User: The target is a Roadblock/LC7 domain-containing protein from a Myxococcales bacterium: MIAETLQKIVESTPGSVGAVFVDGEGIIIGQHMSGLGELDIESIAMELSARFEPLRNAATSLELGGINELTIRTDEATLIVRFINEYFLVLVLKPSGLAGKGRYKLRSSASSFREVI

The starting minibinder has 71 residues: SEEEESEEDELDIEVDVKTVSEEELKEKMREILEKAKESGGSSEENPARFKLVLMELFGAPEVKISKRRKQ

Predicted complex (target, then binder):
């Protein structure tokens, strides 16, 4: 179910390289890759998880609320992140990918992921 | 058709990680910190300090933060 939902997100979002669902410790729960290019998803999950902990703490400490979603744009990729409790979804797009659709797909799928954690 | 979109007061964040020198990044961070201190008041200073955290964690010279209304 997790991998199938990730597959649907990737297949319905133009420019997608892959998607992954990660727990609060950086452990990959599920993934799907489009087969377009290579992606070190284990490094991505670990690097993001390590950065998200201090980021969430800062948002709380500065009384700014919780973090709903995060878009990271680089020269090589766009990473779209949606937080689900202590877990997070990542959709990796080519720089030309449709980020708005990606954010919508992750948001519309969030309840499915919340139900299985 | 938009009934579902009521969300908590939470942050939507966009970070542009561009290739800039470390010196350029540090200069932008100093500027933000100085402006936040001149503004006073924690309500204006806290978002600026959060931007600095994002810039530091991701090495990003440009950060945008939006807030969504809580249900």
């Amino acid at each position: 179910m997790i991998a199938e939902t990730l597959q649907k997100i990737v297949e319905s979002t133009p420019g997608s390289v892959g998607a992954v669902f990660v727990d609060g410790e950086g452990i990959i729960i599920g993934q799907h890759m489009s087969g377009l290019g290579e992606l070190d998803i284990e490094s991505i999950a670990m690097e993001l998880s390590a950065r998200f902990e201090p980021l969430r703490n800062a948002a709380t400490s500065l009384e700014l609320g919780g973090i709903n979603e995060l878009t990271i744009r680089t020269d090589e990729a766009t990473l779209i992140v949606r937080f689900i409790n202590e877990y997070f979804l990542v959709l990796v797009l080519k720089p030309s990918g449709l980020a708005g659709k990606g954010r919508y797909k992750l948001r519309s799928s969030a309840s499915s992921f919340r139900e299985v954690i | 058709s938009e009934e579902e979109e009521s969300e908590e007061d939470e942050l939507d964040i966009e970070v542009d990680v561009k290739t800039v020198s470390e010196e350029e990044l540090k200069e932008k961070m100093r500027e933000i910190l100085e402006k936040a201190k001149e503004s006073g008041g924690s309500s204006e200073e806290n978002p600026a300090r959060f931007k600095l955290v994002l810039m530091e964690l991701f090495g990003a010279p440009e950060v945008k933060i939006s807030k969504r209304r809580k249900q």

Where do they meet?

Expert: The binder's first strand pairs with the target's strand at E69 to R73. Its third helix lies against the target's helical stretch from R51 to L62 and the following loop, around L64. All structures and binding changes here are computed, not measured. Each round makes swaps in the incumbent, the best binder so far, and is compared with it.

User: If I introduce E5D, E14A and L57I, does binding go down?

Expert: Yes, predicted binding drops sharply. In the incumbent, E5 rests on target R107, E14 forms a salt bridge with target R73, and L57 meets target R51, P54 and L55. The variant cannot be placed reliably, and no single swap can be blamed.

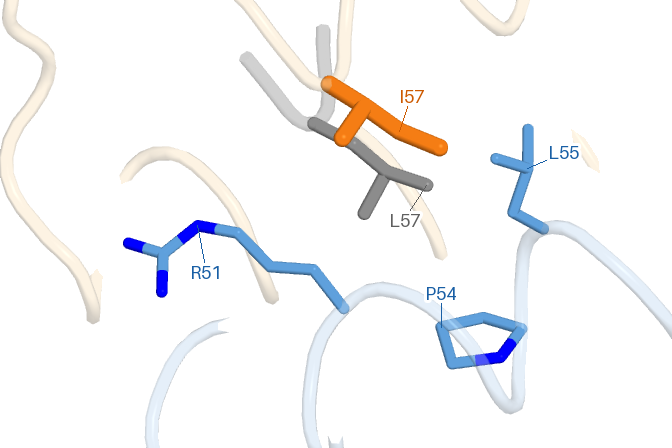
L57I beside target R51, P54 and L55, with the old side chain gray, the new one orange and target residues blue. Each close-up shows one of several predicted models, with close polar atoms joined by dashes; only those that persist from model to model count as bonds in the text.

User: True or false: E7D, F50V and F58L would cost some binding.

Expert: True, the predicted loss is large, with no dependable pose. Binder E7 has no steady contact, but F50 lies against target L55, A58, A59, L62, L64 and I67, and F58 against target R51, L70 and I72. Smaller side chains may underfill this mostly hydrophobic surface.

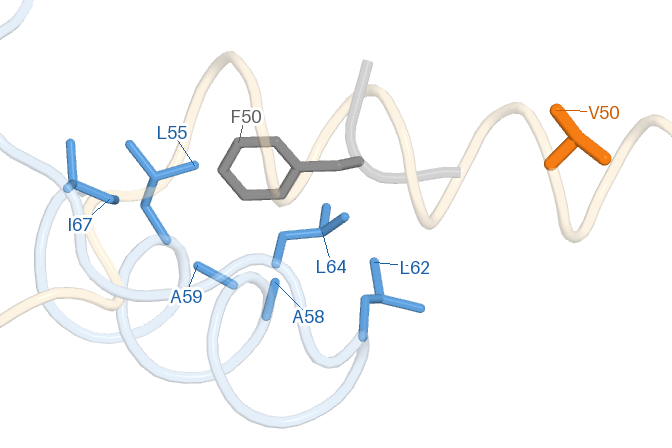
F50V, overlaid on the earlier pose, with target L55, A58, A59, L62, L64 and I67.

User: Is D9Y a favourable change?

Expert: It is predicted to be neutral, so it is not kept. This strand position goes from no steady contact to just brushing target G65 and G66.

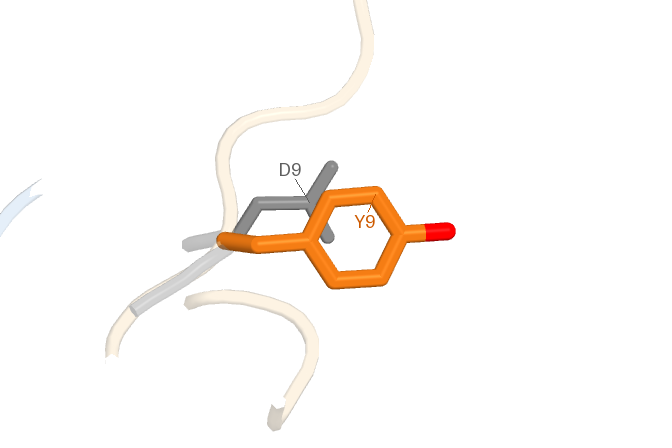
D9Y, with no target residue close enough to draw.

User: How would E5S and D16I change engagement with the target?

Expert: They greatly weaken predicted engagement. Binder E5 and D16 originally lie against target R107 and R73. Removing two acids near arginines may cost attraction, but the variant's placement is too uncertain to tell.

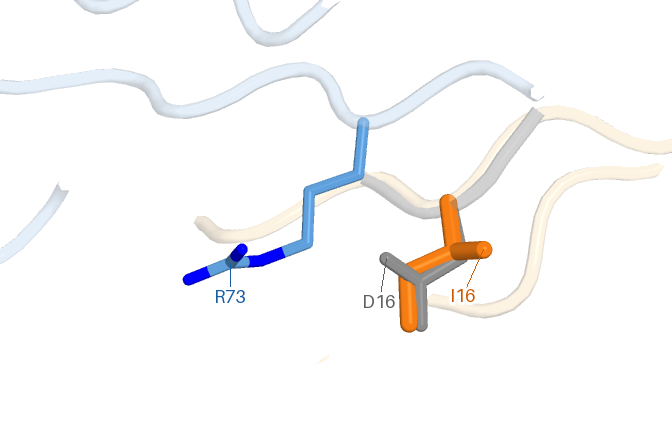
D16I beside target R73.

User: Pick the word for P47I binding: stronger or weaker?

Expert: Stronger, by a large predicted margin, making this the incumbent. In the third helix, proline rests on target L64, whereas isoleucine only grazes it, and binder L11 gains contact with target I67. The helix may settle differently, but the contacts hardly explain so large a gain.

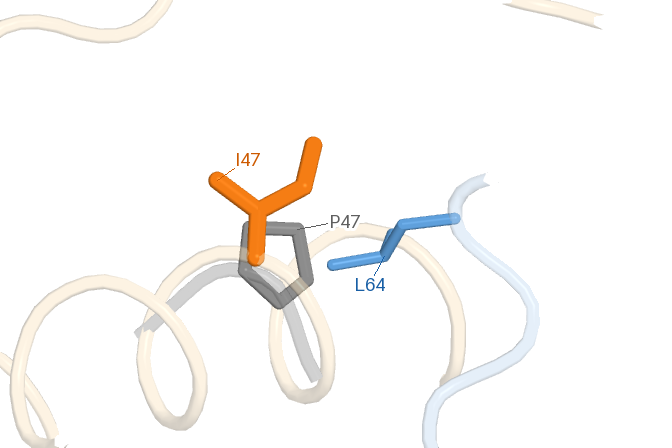
P47I beside target L64.

User: If I add D16V and N46R, does binding go down?

Expert: No, predicted binding rises, and both swaps carry forward. Binder V16 touches target R73 more lightly than the aspartate does. Binder R46 keeps the asparagine's packing and hydrogen bond to the backbone of target L62, while L11 loses target I67. These contacts leave the gain unexplained.

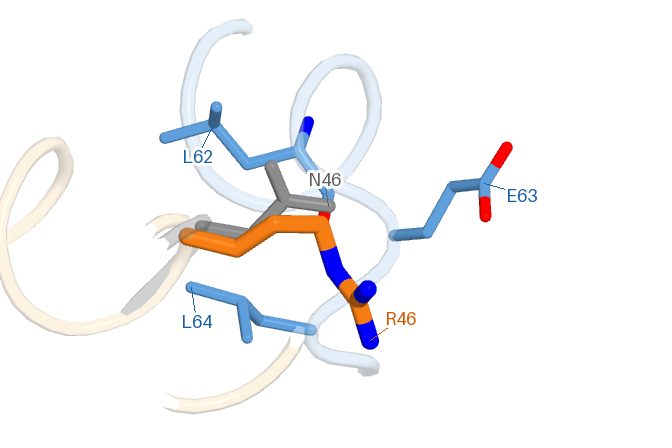
N46R beside target L62, E63 and L64.

User: True or false: V16A, R46T and F58Y would cost binding.

Expert: True, much of the predicted binding goes, and no reliable pose emerges. The swaps shorten side chains beside target R73 and L62 and add a hydroxyl near target L70 and I72. Burying that polar group could be costly, though its effect is not isolated.

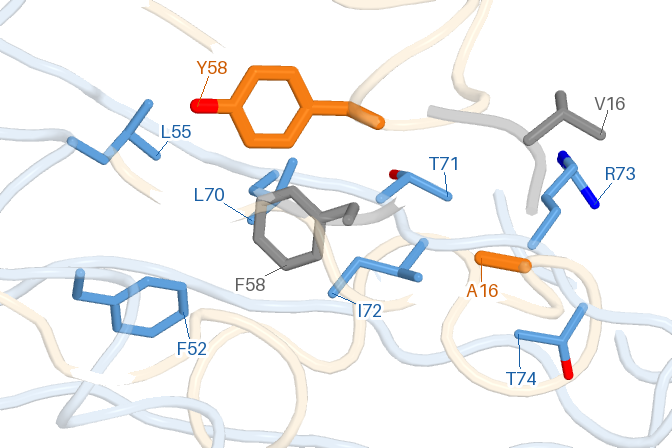
F58Y and V16A, overlaid on the earlier pose, with target F52, L55 and L70 to T74.

User: Are E10H, D12S and E14S favourable?

Expert: No, the prediction is strongly unfavourable. Binder position 10 still rests on target N68, but position 12 moves its hydrogen bond from target N68 to E69, and position 14 loses its salt bridge to target R73. Either polar link could matter.

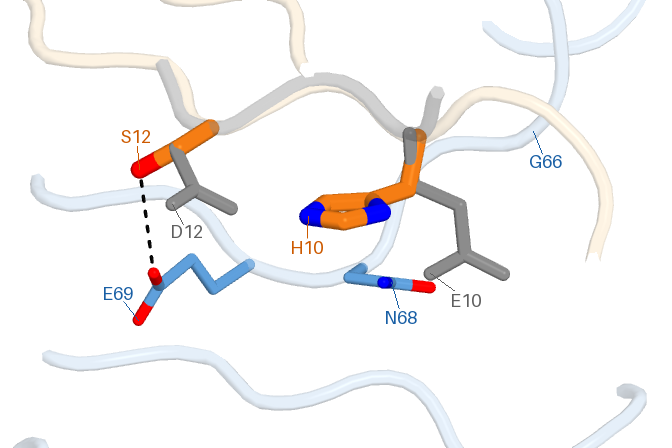
E10H and D12S with target G66, N68 and E69.

User: How would D12Y alone change engagement?

Expert: It weakens modelled engagement severely. Tyrosine still lies against target E69 and removes a pairing of like charges, yet loses the hydrogen bond to target N68. That bond may outweigh both the charge relief and the new contacts of binder L11 and F50 with target I67.

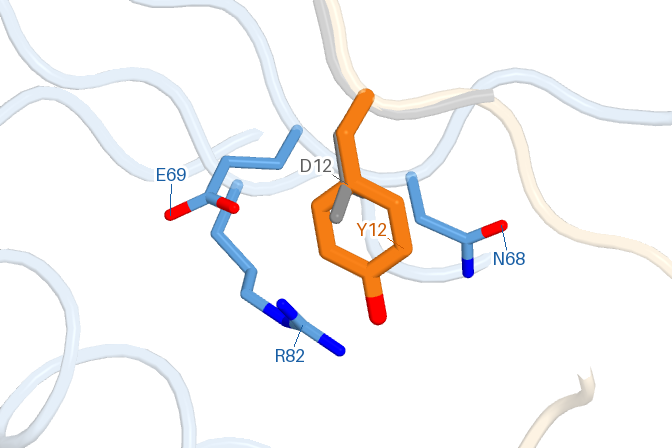
D12Y with target N68, E69 and R82.

User: Stronger or weaker with S6P?

Expert: Neither; predicted binding is about equal, and the incumbent stays. Neither serine nor proline makes steady target contact from this spot in the first helix.

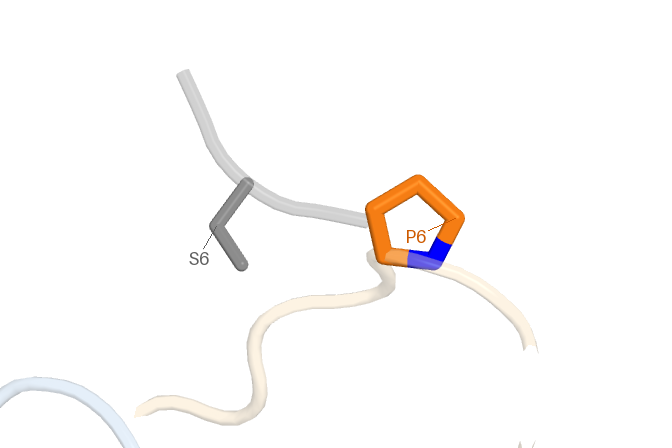
S6P, with the old binder overlaid on the new pose and no target residue near enough to draw.

User: If I introduce D12K and F58W, does binding go down?

Expert: Yes, computed binding falls steeply. Tryptophan adds contacts with target F52 and L55, and binder E10 gains a salt bridge to target R82. However, lysine loses the bond to target N68 and only skims E69, despite their opposite charges. Binder L11 also loses backbone bonds to target G66 and N68, suggesting loosened strand pairing.

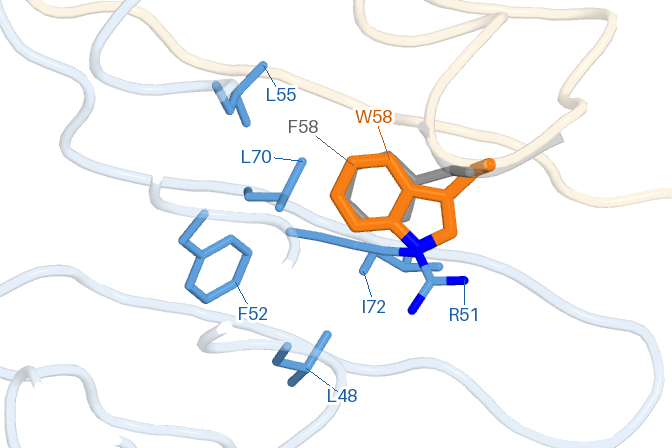
F58W among target L48, R51, F52, L55, L70 and I72.

User: True or false: E2R, E10D and F58W would cost binding.

Expert: False; predicted binding holds about level, and the incumbent stays. Binder position 2 still lacks steady contact, D10 shifts from target N68 to bond with the G66 backbone, and W58 again adds target F52 and L55. This points to D12K as the previous round's likely problem, although the accompanying swaps differ.

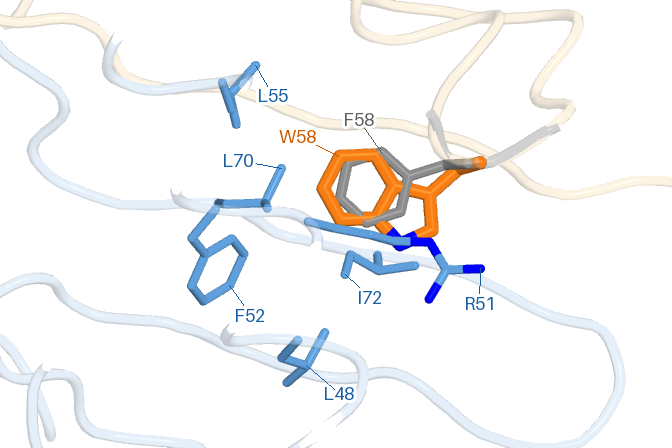
F58W with target L48, R51, F52, L55, L70 and I72 around it.

User: Are L11I and K67E favourable?

Expert: No, they are predicted to be unfavourable. Binder position 11 trades target L64 for I67 and loses its backbone bond to target E69. Position 67, on the binder's second strand, grazes target L64 either way. Altered branching or the charge reversal could be responsible.

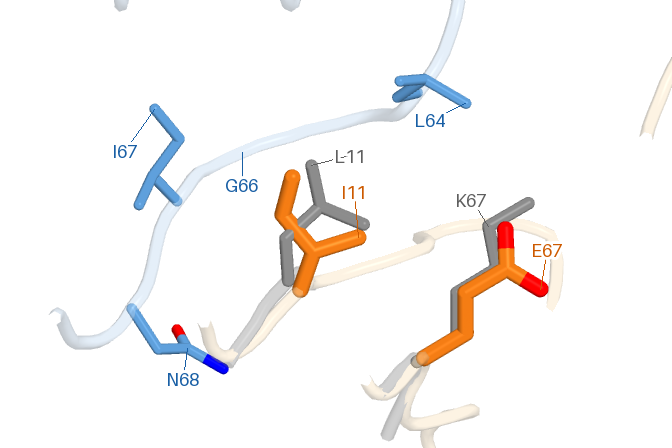
L11I and K67E with target L64, G66, I67 and N68.

User: How would E4D change engagement?

Expert: It leaves predicted engagement about the same and is not kept. This first-helix position stays acidic, without steady target contact before or after.

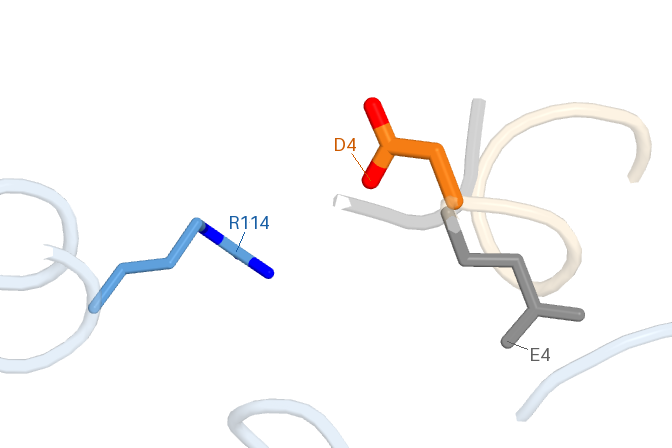
E4D with target R114.

User: Stronger or weaker with I13L and E14D?

Expert: Far weaker in the prediction, with no trustworthy pose. In the incumbent, I13 forms backbone bonds with target E69 and T71 and nestles against target I67 and L70, while E14 pairs with target R73. Leucine favours strands less than isoleucine does, and aspartate has a shorter reach than glutamate, so either might disturb the fit.

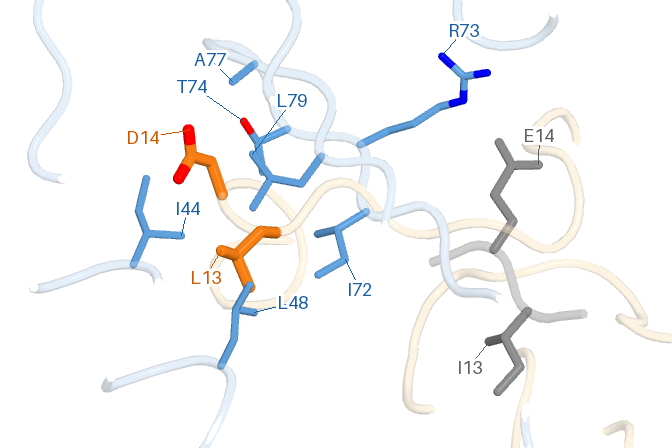
I13L and E14D, overlaid on the earlier pose, with target residues including L48, I72 and R73.

User: If I introduce D9Y, T19P and K67R, does binding go down?

Expert: No, predicted binding goes up, and this becomes the incumbent. Binder position 9 goes from brushing the target loop to a backbone bond with its G66. Binder R67 turns a glancing touch into packing against target L64 and a hydrogen bond to its backbone. Loop position 19 still has no steady contact. Since D9Y alone is neutral in an earlier design, arginine may help secure the target loop, but no swap is isolated here.

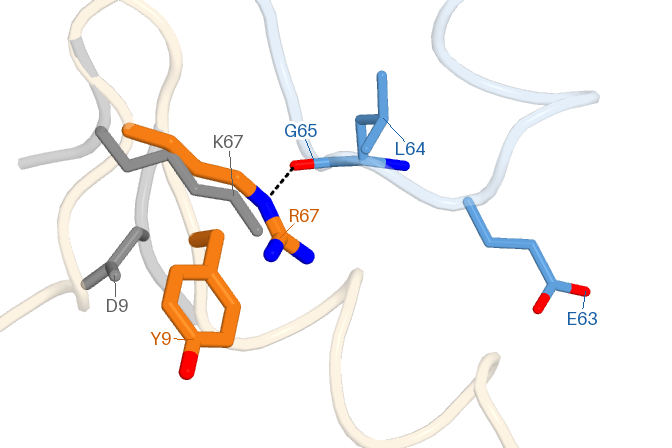
D9Y and K67R with target E63, L64 and G65.

User: True or false: S6P would cost this incumbent some binding.

Expert: False; predicted binding is about unchanged, and the swap is not kept. Serine and proline both rest on target E63. Binder R67 gains a bond to that residue's backbone, with no evident benefit.

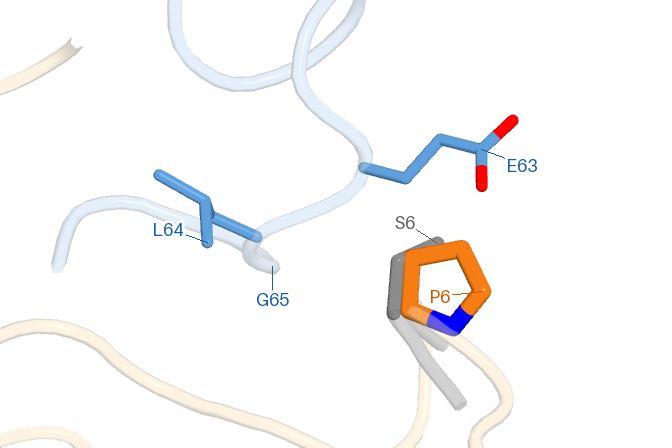
S6P with target E63, L64 and G65.

User: Which design comes out best overall?

Expert: The one carrying D9Y, D16V, T19P, N46R, P47I and K67R: SEEEESEEYELDIEVVVKPVSEEELKEKMREILEKAKESGGSSEERIARFKLVLMELFGAPEVKISRRRKQ

It is predicted to bind far better than the start, with a confidently modelled interface.

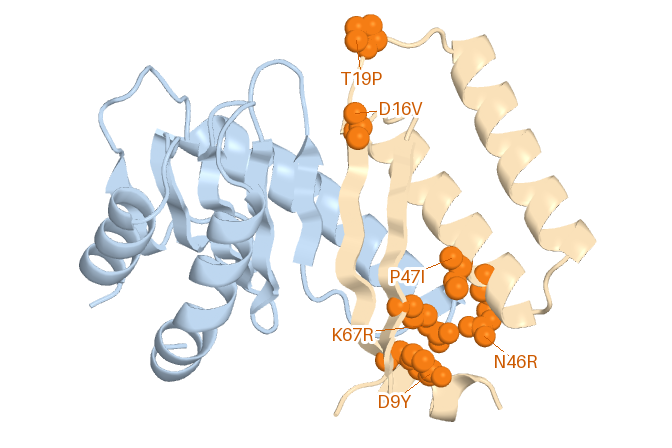
The final complex, with the target pale blue, the binder pale orange and side chains that differ from the start as orange spheres.

User: What does this target want from a binder?

Expert: The predictions favour a binder strand, positions 9 to 17, whose backbone pairs along target G66 to R73. Hydrophobic L11, I13 and V15 cover target L64, I67, L70 and I72. On the strand's other face, D12 bonds to target N68 and E14 to target R73.

They also favour a hydrophobic helix face, with binder F50 and F58 as large aromatics supported by V53, L54 and L57. Isoleucine in place of binder P47 gives the clearest single gain. Arginines at binder 46 and 67 bond to the target backbone from L62 to L64, though each arrives with other swaps.

The predictions argue against replacing binder D12, even though it sits beside an acid. Shortening E14, shrinking the aromatics or changing the branching at L11, I13 or L57 also looks risky, although that evidence comes only from combined swaps.